Engineer: The target is a DUF3263 domain-containing protein from Actinomycetota, possibly just one domain of it: MSYPQDFAAAAEASGIDVRAQQILDFEREWWRYAGAKEQAVKEQFDLSPTRYYQLLNRVIDDEAALAYDPMLVKRLRRLRAARQRQRAENRLGADAR

The starting binder is a nanobody, numbered sequentially along its chain: QVQLVESGGGLVQPGGSLRLSCAASGSTSNIASMGWYRQAPGEQRESVASMTRGGLAAYADSVKGRFTISRDNAKNTVALQMNSLKPEDTAVYYCHAWDVNRDSERDYWGQGTQVTVSS

Where does it sit?

Analyst: On a surface of helices and loops. The binder's framework and CDR2 cover target Asp17 to Gln22, and CDR2 also reaches target Gln44 to Asp46. CDR3 lies against target Leu47, Leu55, Arg19, Arg51 and Arg58. Every structure here, and every gain, loss or neutral effect, is computed rather than measured.

Engineer: What happens with A57F and S104D? Binder Ala57 in CDR2 grazes target Gln22, and Ser104 in CDR3 makes a backbone hydrogen bond to target Arg51.

Analyst: The predicted effect is strongly negative. No reliable bound arrangement emerges, so there are no new contacts to interpret, and the added bulk cannot be separated from the added charge.

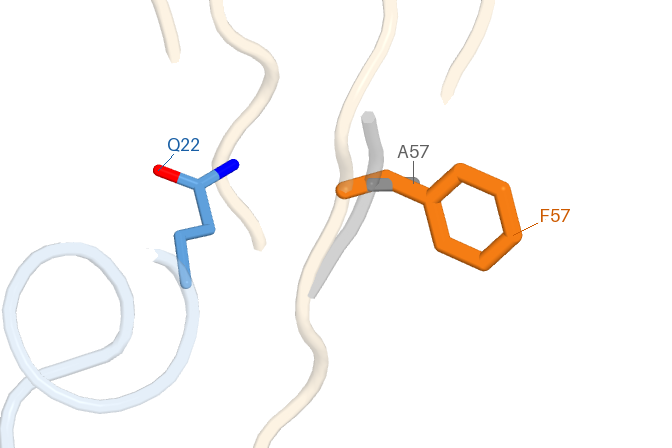
A57F near target Gln22, overlaid on the earlier pose, with the old side chain gray, the new one orange and target residues blue. These views use one predicted model apiece and draw its polar contacts as dashes; some don't hold up in repeat predictions, and the text doesn't count them.

Engineer: And R53K with N101Q? Binder Arg53 forms a salt bridge with target Asp46, while the Asn101 backbone bonds to target Arg51.

Analyst: Predicted affinity is higher, making this the best design so far. Lys53 and Gln101 preserve those interactions, and binder Thr52 now packs against target Gln22. Such conservative changes may ease the fit, but neither can be credited individually.

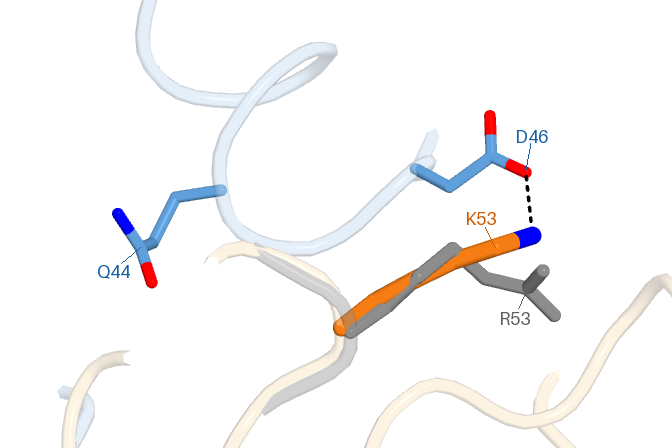
R53K beside target Gln44 and Asp46.

Engineer: Suppose K53R restores the arginine facing target Asp46, together with A58V, where the binder's alanine rests on target Val18, Gln21 and Gln22.

Analyst: That lowers predicted affinity sharply. Both positions keep their partners, but in the framework, binder Tyr37 loses its hydrogen bond to target Arg19, and Ser47 lets go of target Asp17 and the Val18 backbone. Branched valine may wedge the surfaces apart, though the reversion could contribute.

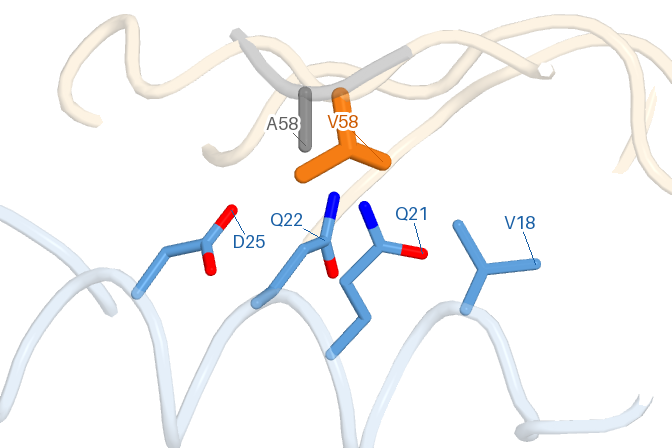
A58V among target Val18, Gln21, Gln22 and Asp25.

Engineer: Binder Trp98 in CDR3 lies against target Arg19 and Leu55. What does W98M do?

Analyst: It has a large negative predicted effect. Methionine only brushes target Arg19, the binder shifts, and its Ser50 and Thr52 lose hydrogen bonds to target Gln22 and Gln44, respectively. The broad, rigid ring probably braces the interface as a flexible chain cannot.

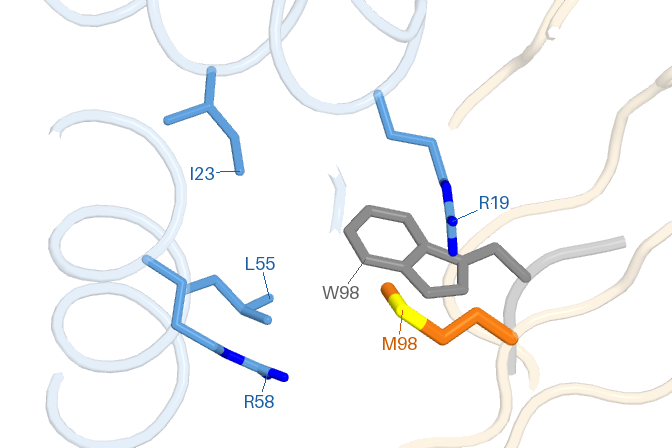
W98M with target Arg19, Ile23, Leu55 and Arg58.

Engineer: How about Y59L, where the binder's backbone hydrogen-bonds to target Gln21?

Analyst: Predicted affinity is essentially unchanged, so tyrosine stays. Leucine keeps the bond, which presumably needs no particular side chain, although binder Thr52 drops a hydrogen bond to target Gln44.

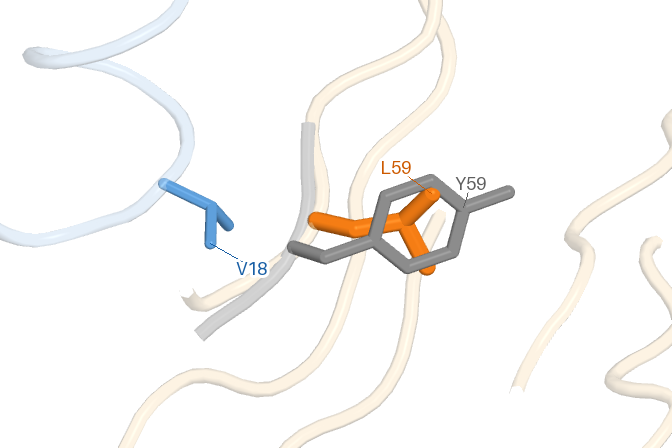
Y59L near target Val18.

Engineer: What if A58P puts proline where the binder's alanine meets target Val18, Gln21 and Gln22?

Analyst: Predicted affinity is much lower. Proline touches the same residues, and new packing appears nearby, but binder Leu56 loses its backbone hydrogen bond to target Gln22. The ring may distort this stretch of CDR2 or, like valine, take up too much room.

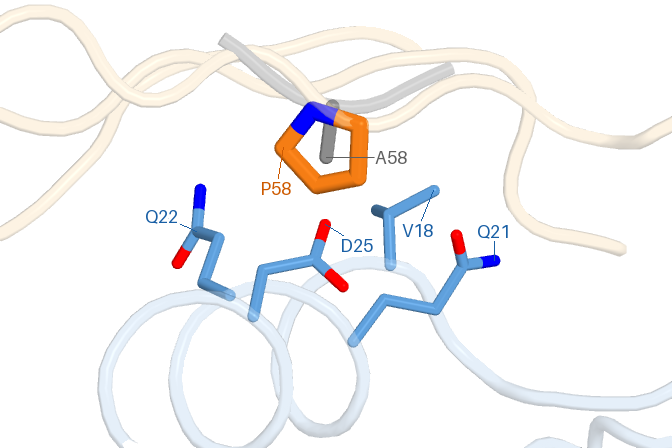
A58P among target Val18, Gln21, Gln22 and Asp25.

Engineer: S104A removes a hydroxyl from the binder residue whose backbone bonds to target Arg51. Does that matter?

Analyst: The predicted effect is neutral, and serine is retained. Alanine hardly reaches target Arg51, which suggests that this bond contributes little.

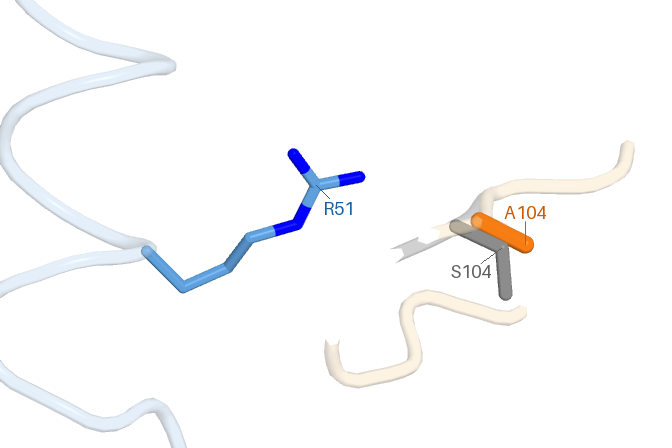
S104A beside target Arg51.

Engineer: Consider G54Y with L56F. Binder Gly54 bonds backbone to backbone with target Gln44, and Leu56 packs against and makes backbone bonds to target Gln22 and Gln44.

Analyst: Together they are strongly negative in the prediction. Tyr54 lies on target Glu43 and Asp46, and Phe56 still bonds to target Gln22, but both backbone bonds to target Gln44 disappear. Binder Thr52 also leaves target Phe45. The paired aromatic rings may crowd CDR2 out of position.

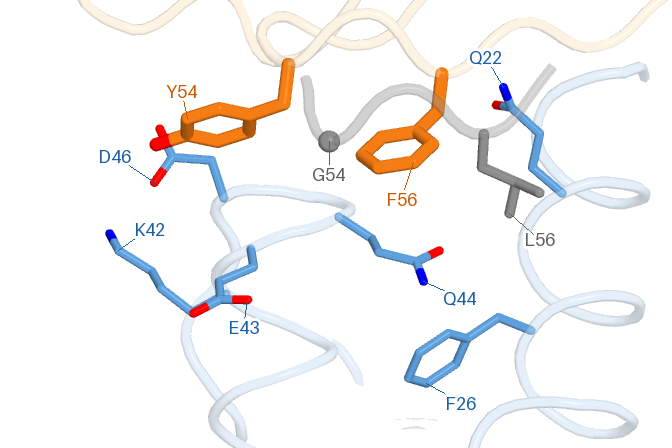
G54Y and L56F with target Gln22, Phe26, Glu43, Gln44 and Asp46.

Engineer: What about V100N and E105Y? Binder Val100 packs on target Leu47 and Arg51, and Glu105 forms salt bridges with target Arg51 and Arg58.

Analyst: Predicted affinity is lower. Asn100 hydrogen-bonds to target Arg51 and the Asp46 backbone, while Tyr105 covers target Leu47 and Leu55 and bonds to the Arg51 backbone. However, the salt bridges go, as does binder Gln101's bond to target Arg51. The neutral contacts apparently fail to replace the charge pairing.

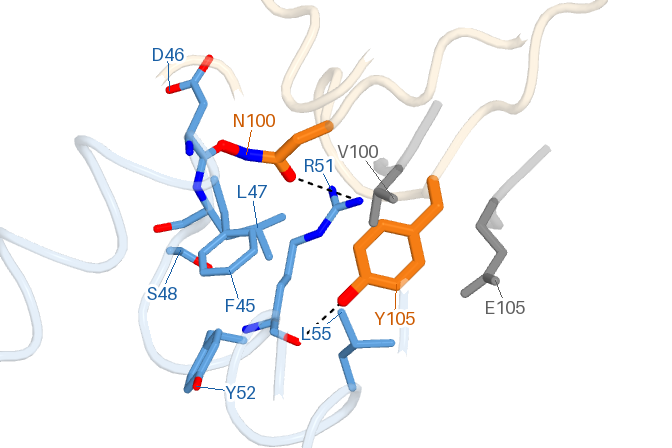
V100N and E105Y with target Asp46, Leu47, Arg51 and Leu55.

Engineer: And E105R with D107N? Binder Glu105 pairs with target Arg51 and Arg58, and Asp107 with target Arg19.

Analyst: The predicted effect is severely negative, and the binder has no dependable placement. Removing both acids while pointing a positive charge at the target's arginines plausibly turns attraction into repulsion.

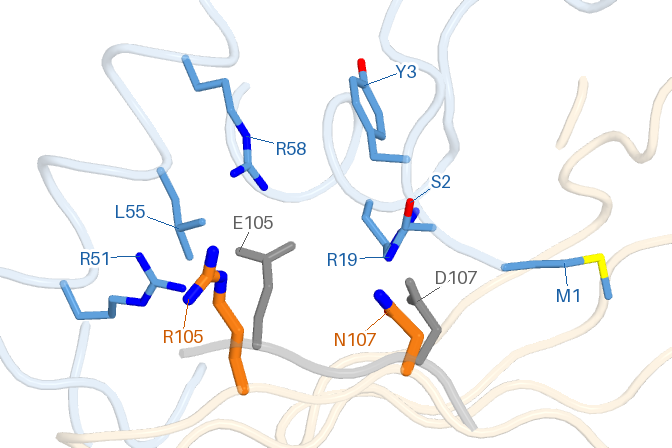
E105R and D107N overlaid on the earlier pose, near target Arg19, Arg51 and Arg58.

Engineer: How do S50T and R102E fare? Binder Ser50 touches target Val18 and hydrogen-bonds to Gln22, while binder Arg102 skims target Ser48 and Arg51.

Analyst: The predicted effect is positive, and this candidate becomes the best design so far. Thr50 trades its hydrogen bonds for packing against target Val18, Arg19 and Gln22, and Glu102 bonds to target Ser48. Some nearby contacts go, while binder Tyr37 and Leu56 gain packing on target Asp17 and Phe26, respectively. The extra methyl may fill space, and an acid may suit the arginine-rich neighborhood. Either could explain the gain.

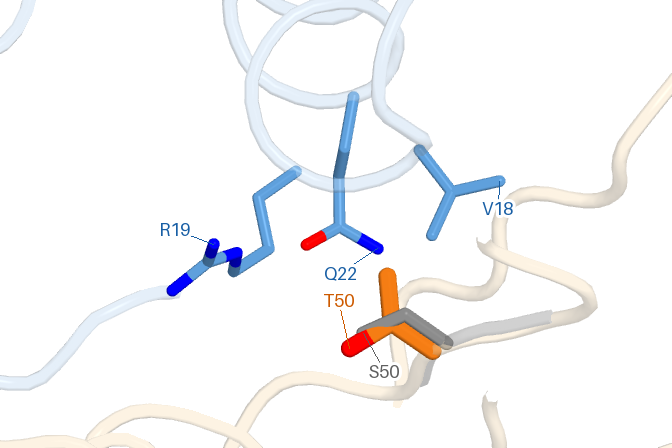
S50T with target Val18, Arg19 and Gln22.

Engineer: Now take T52Y and V100I. Binder Thr52 packs on target Gln22 and Phe45 and bonds to the Gln44 backbone. Binder Val100 contacts target Leu47 and Arg51.

Analyst: Predicted affinity falls steeply. Tyr52 reaches across to target Arg19, and Ile100 swaps target Leu47 for Leu55. Binder Gly54 and Leu56 lose their backbone bonds to target Gln44 and Gln22, respectively. Tyrosine may be too large here, although isoleucine's share is unknown.

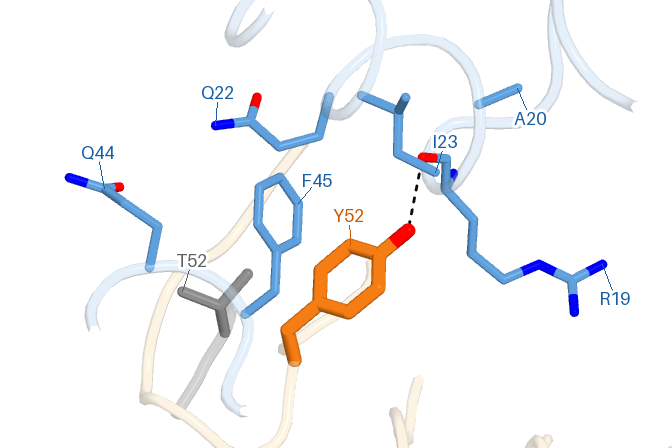
T52Y with target Arg19, Gln22, Gln44 and Phe45.

Engineer: What if S104G removes the side chain entirely where the binder's backbone bonds to target Arg51?

Analyst: There is no appreciable predicted change, so serine remains. Glycine makes only glancing contact with target Arg51, like alanine, again implying that the bond is dispensable.

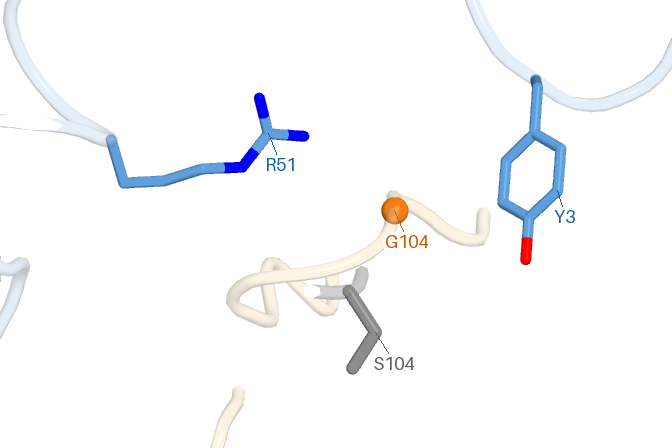
S104G near target Tyr3 and Arg51.

Engineer: Binder Gly54 has its backbone bond to target Gln44. What comes of G54P?

Analyst: Higher predicted affinity, so proline joins the best design so far. It gives up that bond but nestles against target Glu43, Gln44, Phe45 and Asp46, while binder Leu56 gains target Phe45. The gain comes even though binder Lys53 loses its salt bridge to target Asp46. A compact ring probably adds close packing while stiffening the turn.

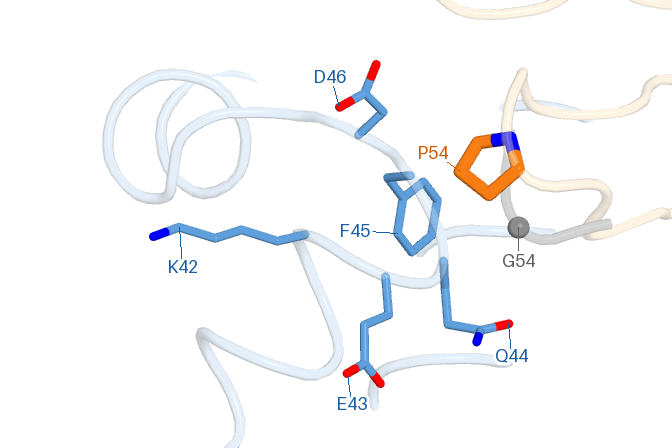
G54P against target Lys42 through Asp46.

Engineer: What about A32L with L56F? Binder Ala32 in CDR1 sits at the fringe of target Phe45 and Leu47. Binder Leu56 packs on target Gln22 and Phe45, with a backbone bond to Gln22.

Analyst: Predicted affinity holds about level, and neither is kept. Leu32 packs on target Phe45 and Leu47, but binder Val100 loses Leu47. Phe56 keeps its backbone bond and moves its packing to target Gln44. Gains and losses may simply cancel.

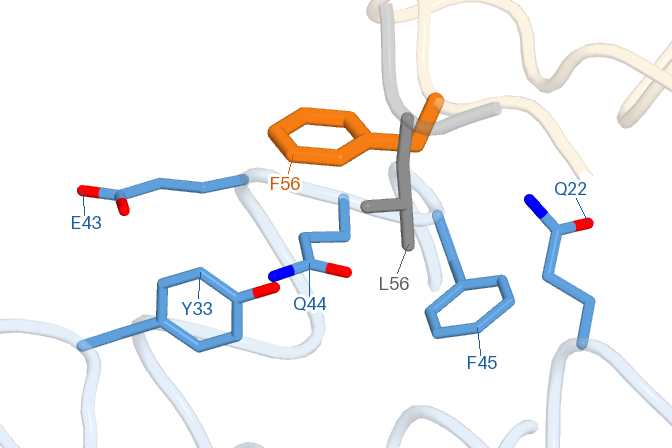
L56F with target Gln22, Tyr33, Gln44 and Phe45.

Engineer: And T52G with E102D? Binder Thr52 holds the target's Gln44 backbone and Phe45, whereas binder Glu102 now only skirts target Ser48, Arg51 and Gln54.

Analyst: The prediction is heavily negative. Asp102 bonds to target Ser48, but Gly52 makes little contact, the binder moves, and its Pro54 comes off target Glu43 through Phe45. Losing threonine's support is the likelier cause, though it is not isolated.

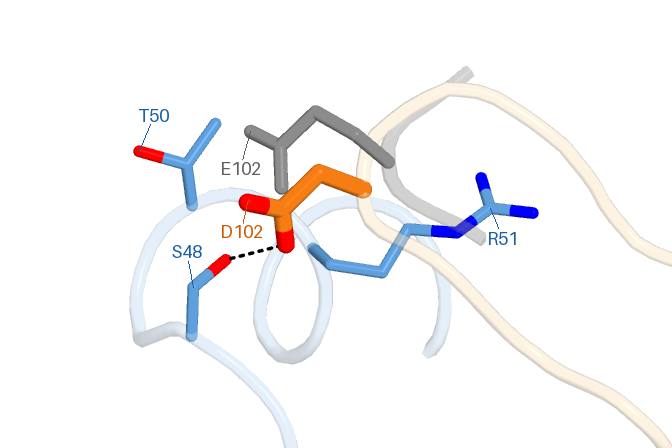
E102D near target Ser48, Thr50 and Arg51.

Engineer: Suppose L56V accompanies D107N. Binder Leu56 lies on target Gln22 and Phe45, and Asp107 has its salt bridge to target Arg19.

Analyst: Predicted affinity comes out lower. Val56 retains the backbone bond to target Gln22 but packs on Gln44 instead, and Asn107 offers target Arg19 only a neutral hydrogen bond. Shorter reach, lost charge or both could be responsible.

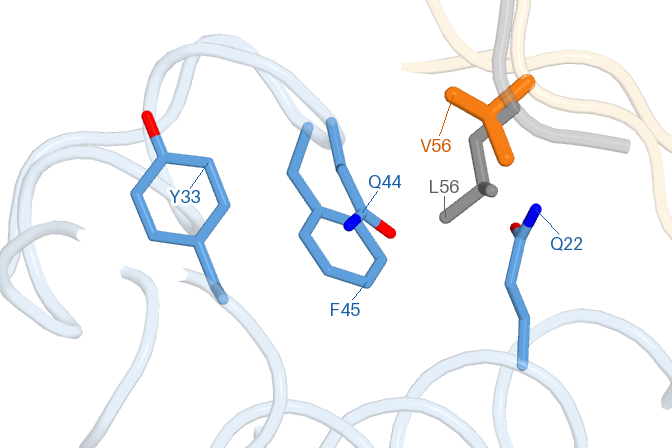
L56V with target Gln22, Tyr33, Gln44 and Phe45.

Engineer: Binder Ala58 now packs only on target Gln22. What does A58S do?

Analyst: The predicted effect is negligible, and alanine stays. Serine keeps that packing and adds a hydrogen bond to target Gln21. Set beside valine and proline, this suggests that smallness matters more here than polarity.

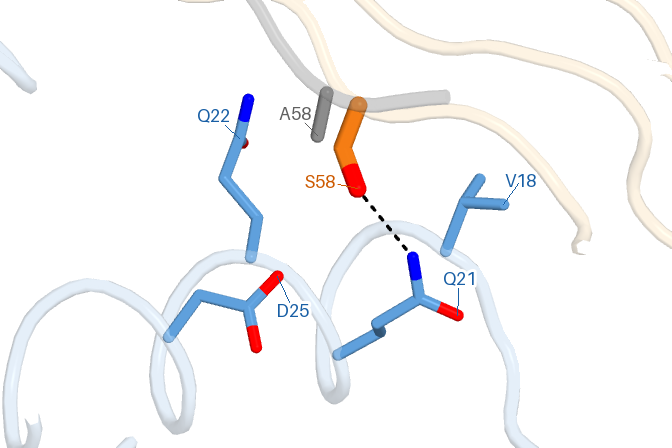
A58S among target Val18, Gln21, Gln22 and Asp25.

Engineer: How about P54D with S104D? Binder Pro54 covers target Glu43 through Asp46, and the Ser104 backbone bonds to target Arg51.

Analyst: Predicted affinity is far lower, with no trustworthy complex to inspect. Binder Asp54 would face acidic target Glu43 and Asp46, so repulsion is plausible. But S104D also appears in the earlier unresolved candidate with A57F, and it may contribute to both results.

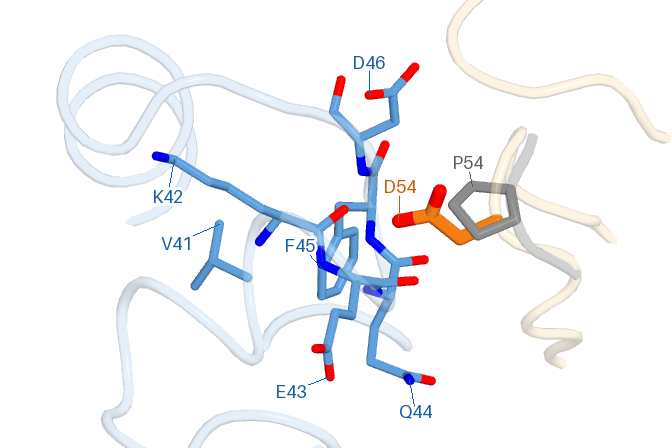
P54D overlaid on the earlier pose, beside target Val41 through Asp46.

Engineer: Which design comes out best overall?

Analyst: The one carrying S50T, R53K, G54P, N101Q and R102E. Its interface is confidently modelled, and its predicted affinity is much higher than the starting design's. Its sequence is: QVQLVESGGGLVQPGGSLRLSCAASGSTSNIASMGWYRQAPGEQRESVATMTKPGLAAYADSVKGRFTISRDNAKNTVALQMNSLKPEDTAVYYCHAWDVQEDSERDYWGQGTQVTVSS

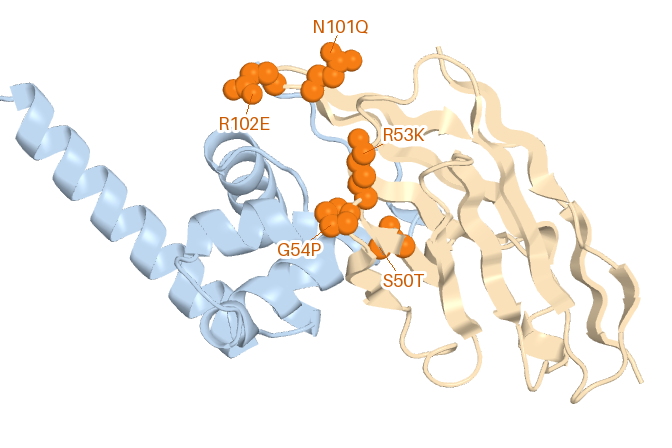
The final complex, with the target pale blue, the binder pale orange and side chains that differ from the start as orange spheres.

Engineer: So what does this target want from a binder?

Analyst: The predictions favor a compact CDR2 against target Val18, Gln22 and the Glu43 to Asp46 stretch. On the binder, that means threonine at 50 and 52, proline at 54, leucine at 56 and a small residue at 58, with framework Tyr37 and Ser47 holding target Asp17 to Arg19.

In CDR3 they favor Trp98 across target Arg19 and Leu55, nonpolar Val100 against target Leu47, and acids at 105 and 107 facing target Arg51, Arg58 and Arg19. Binder position 59 tolerates leucine, and 104 tolerates alanine or glycine.

They disfavor replacing Trp98 with methionine or putting proline at 58. With less certainty, because the substitutions come in pairs, they also disfavor removing those acids, tyrosine or glycine at 52, tyrosine at 54, valine at 58, and aspartate at 54 or 104. New contacts seldom help the prediction when they displace the backbone bonds and packing that already seat the binder.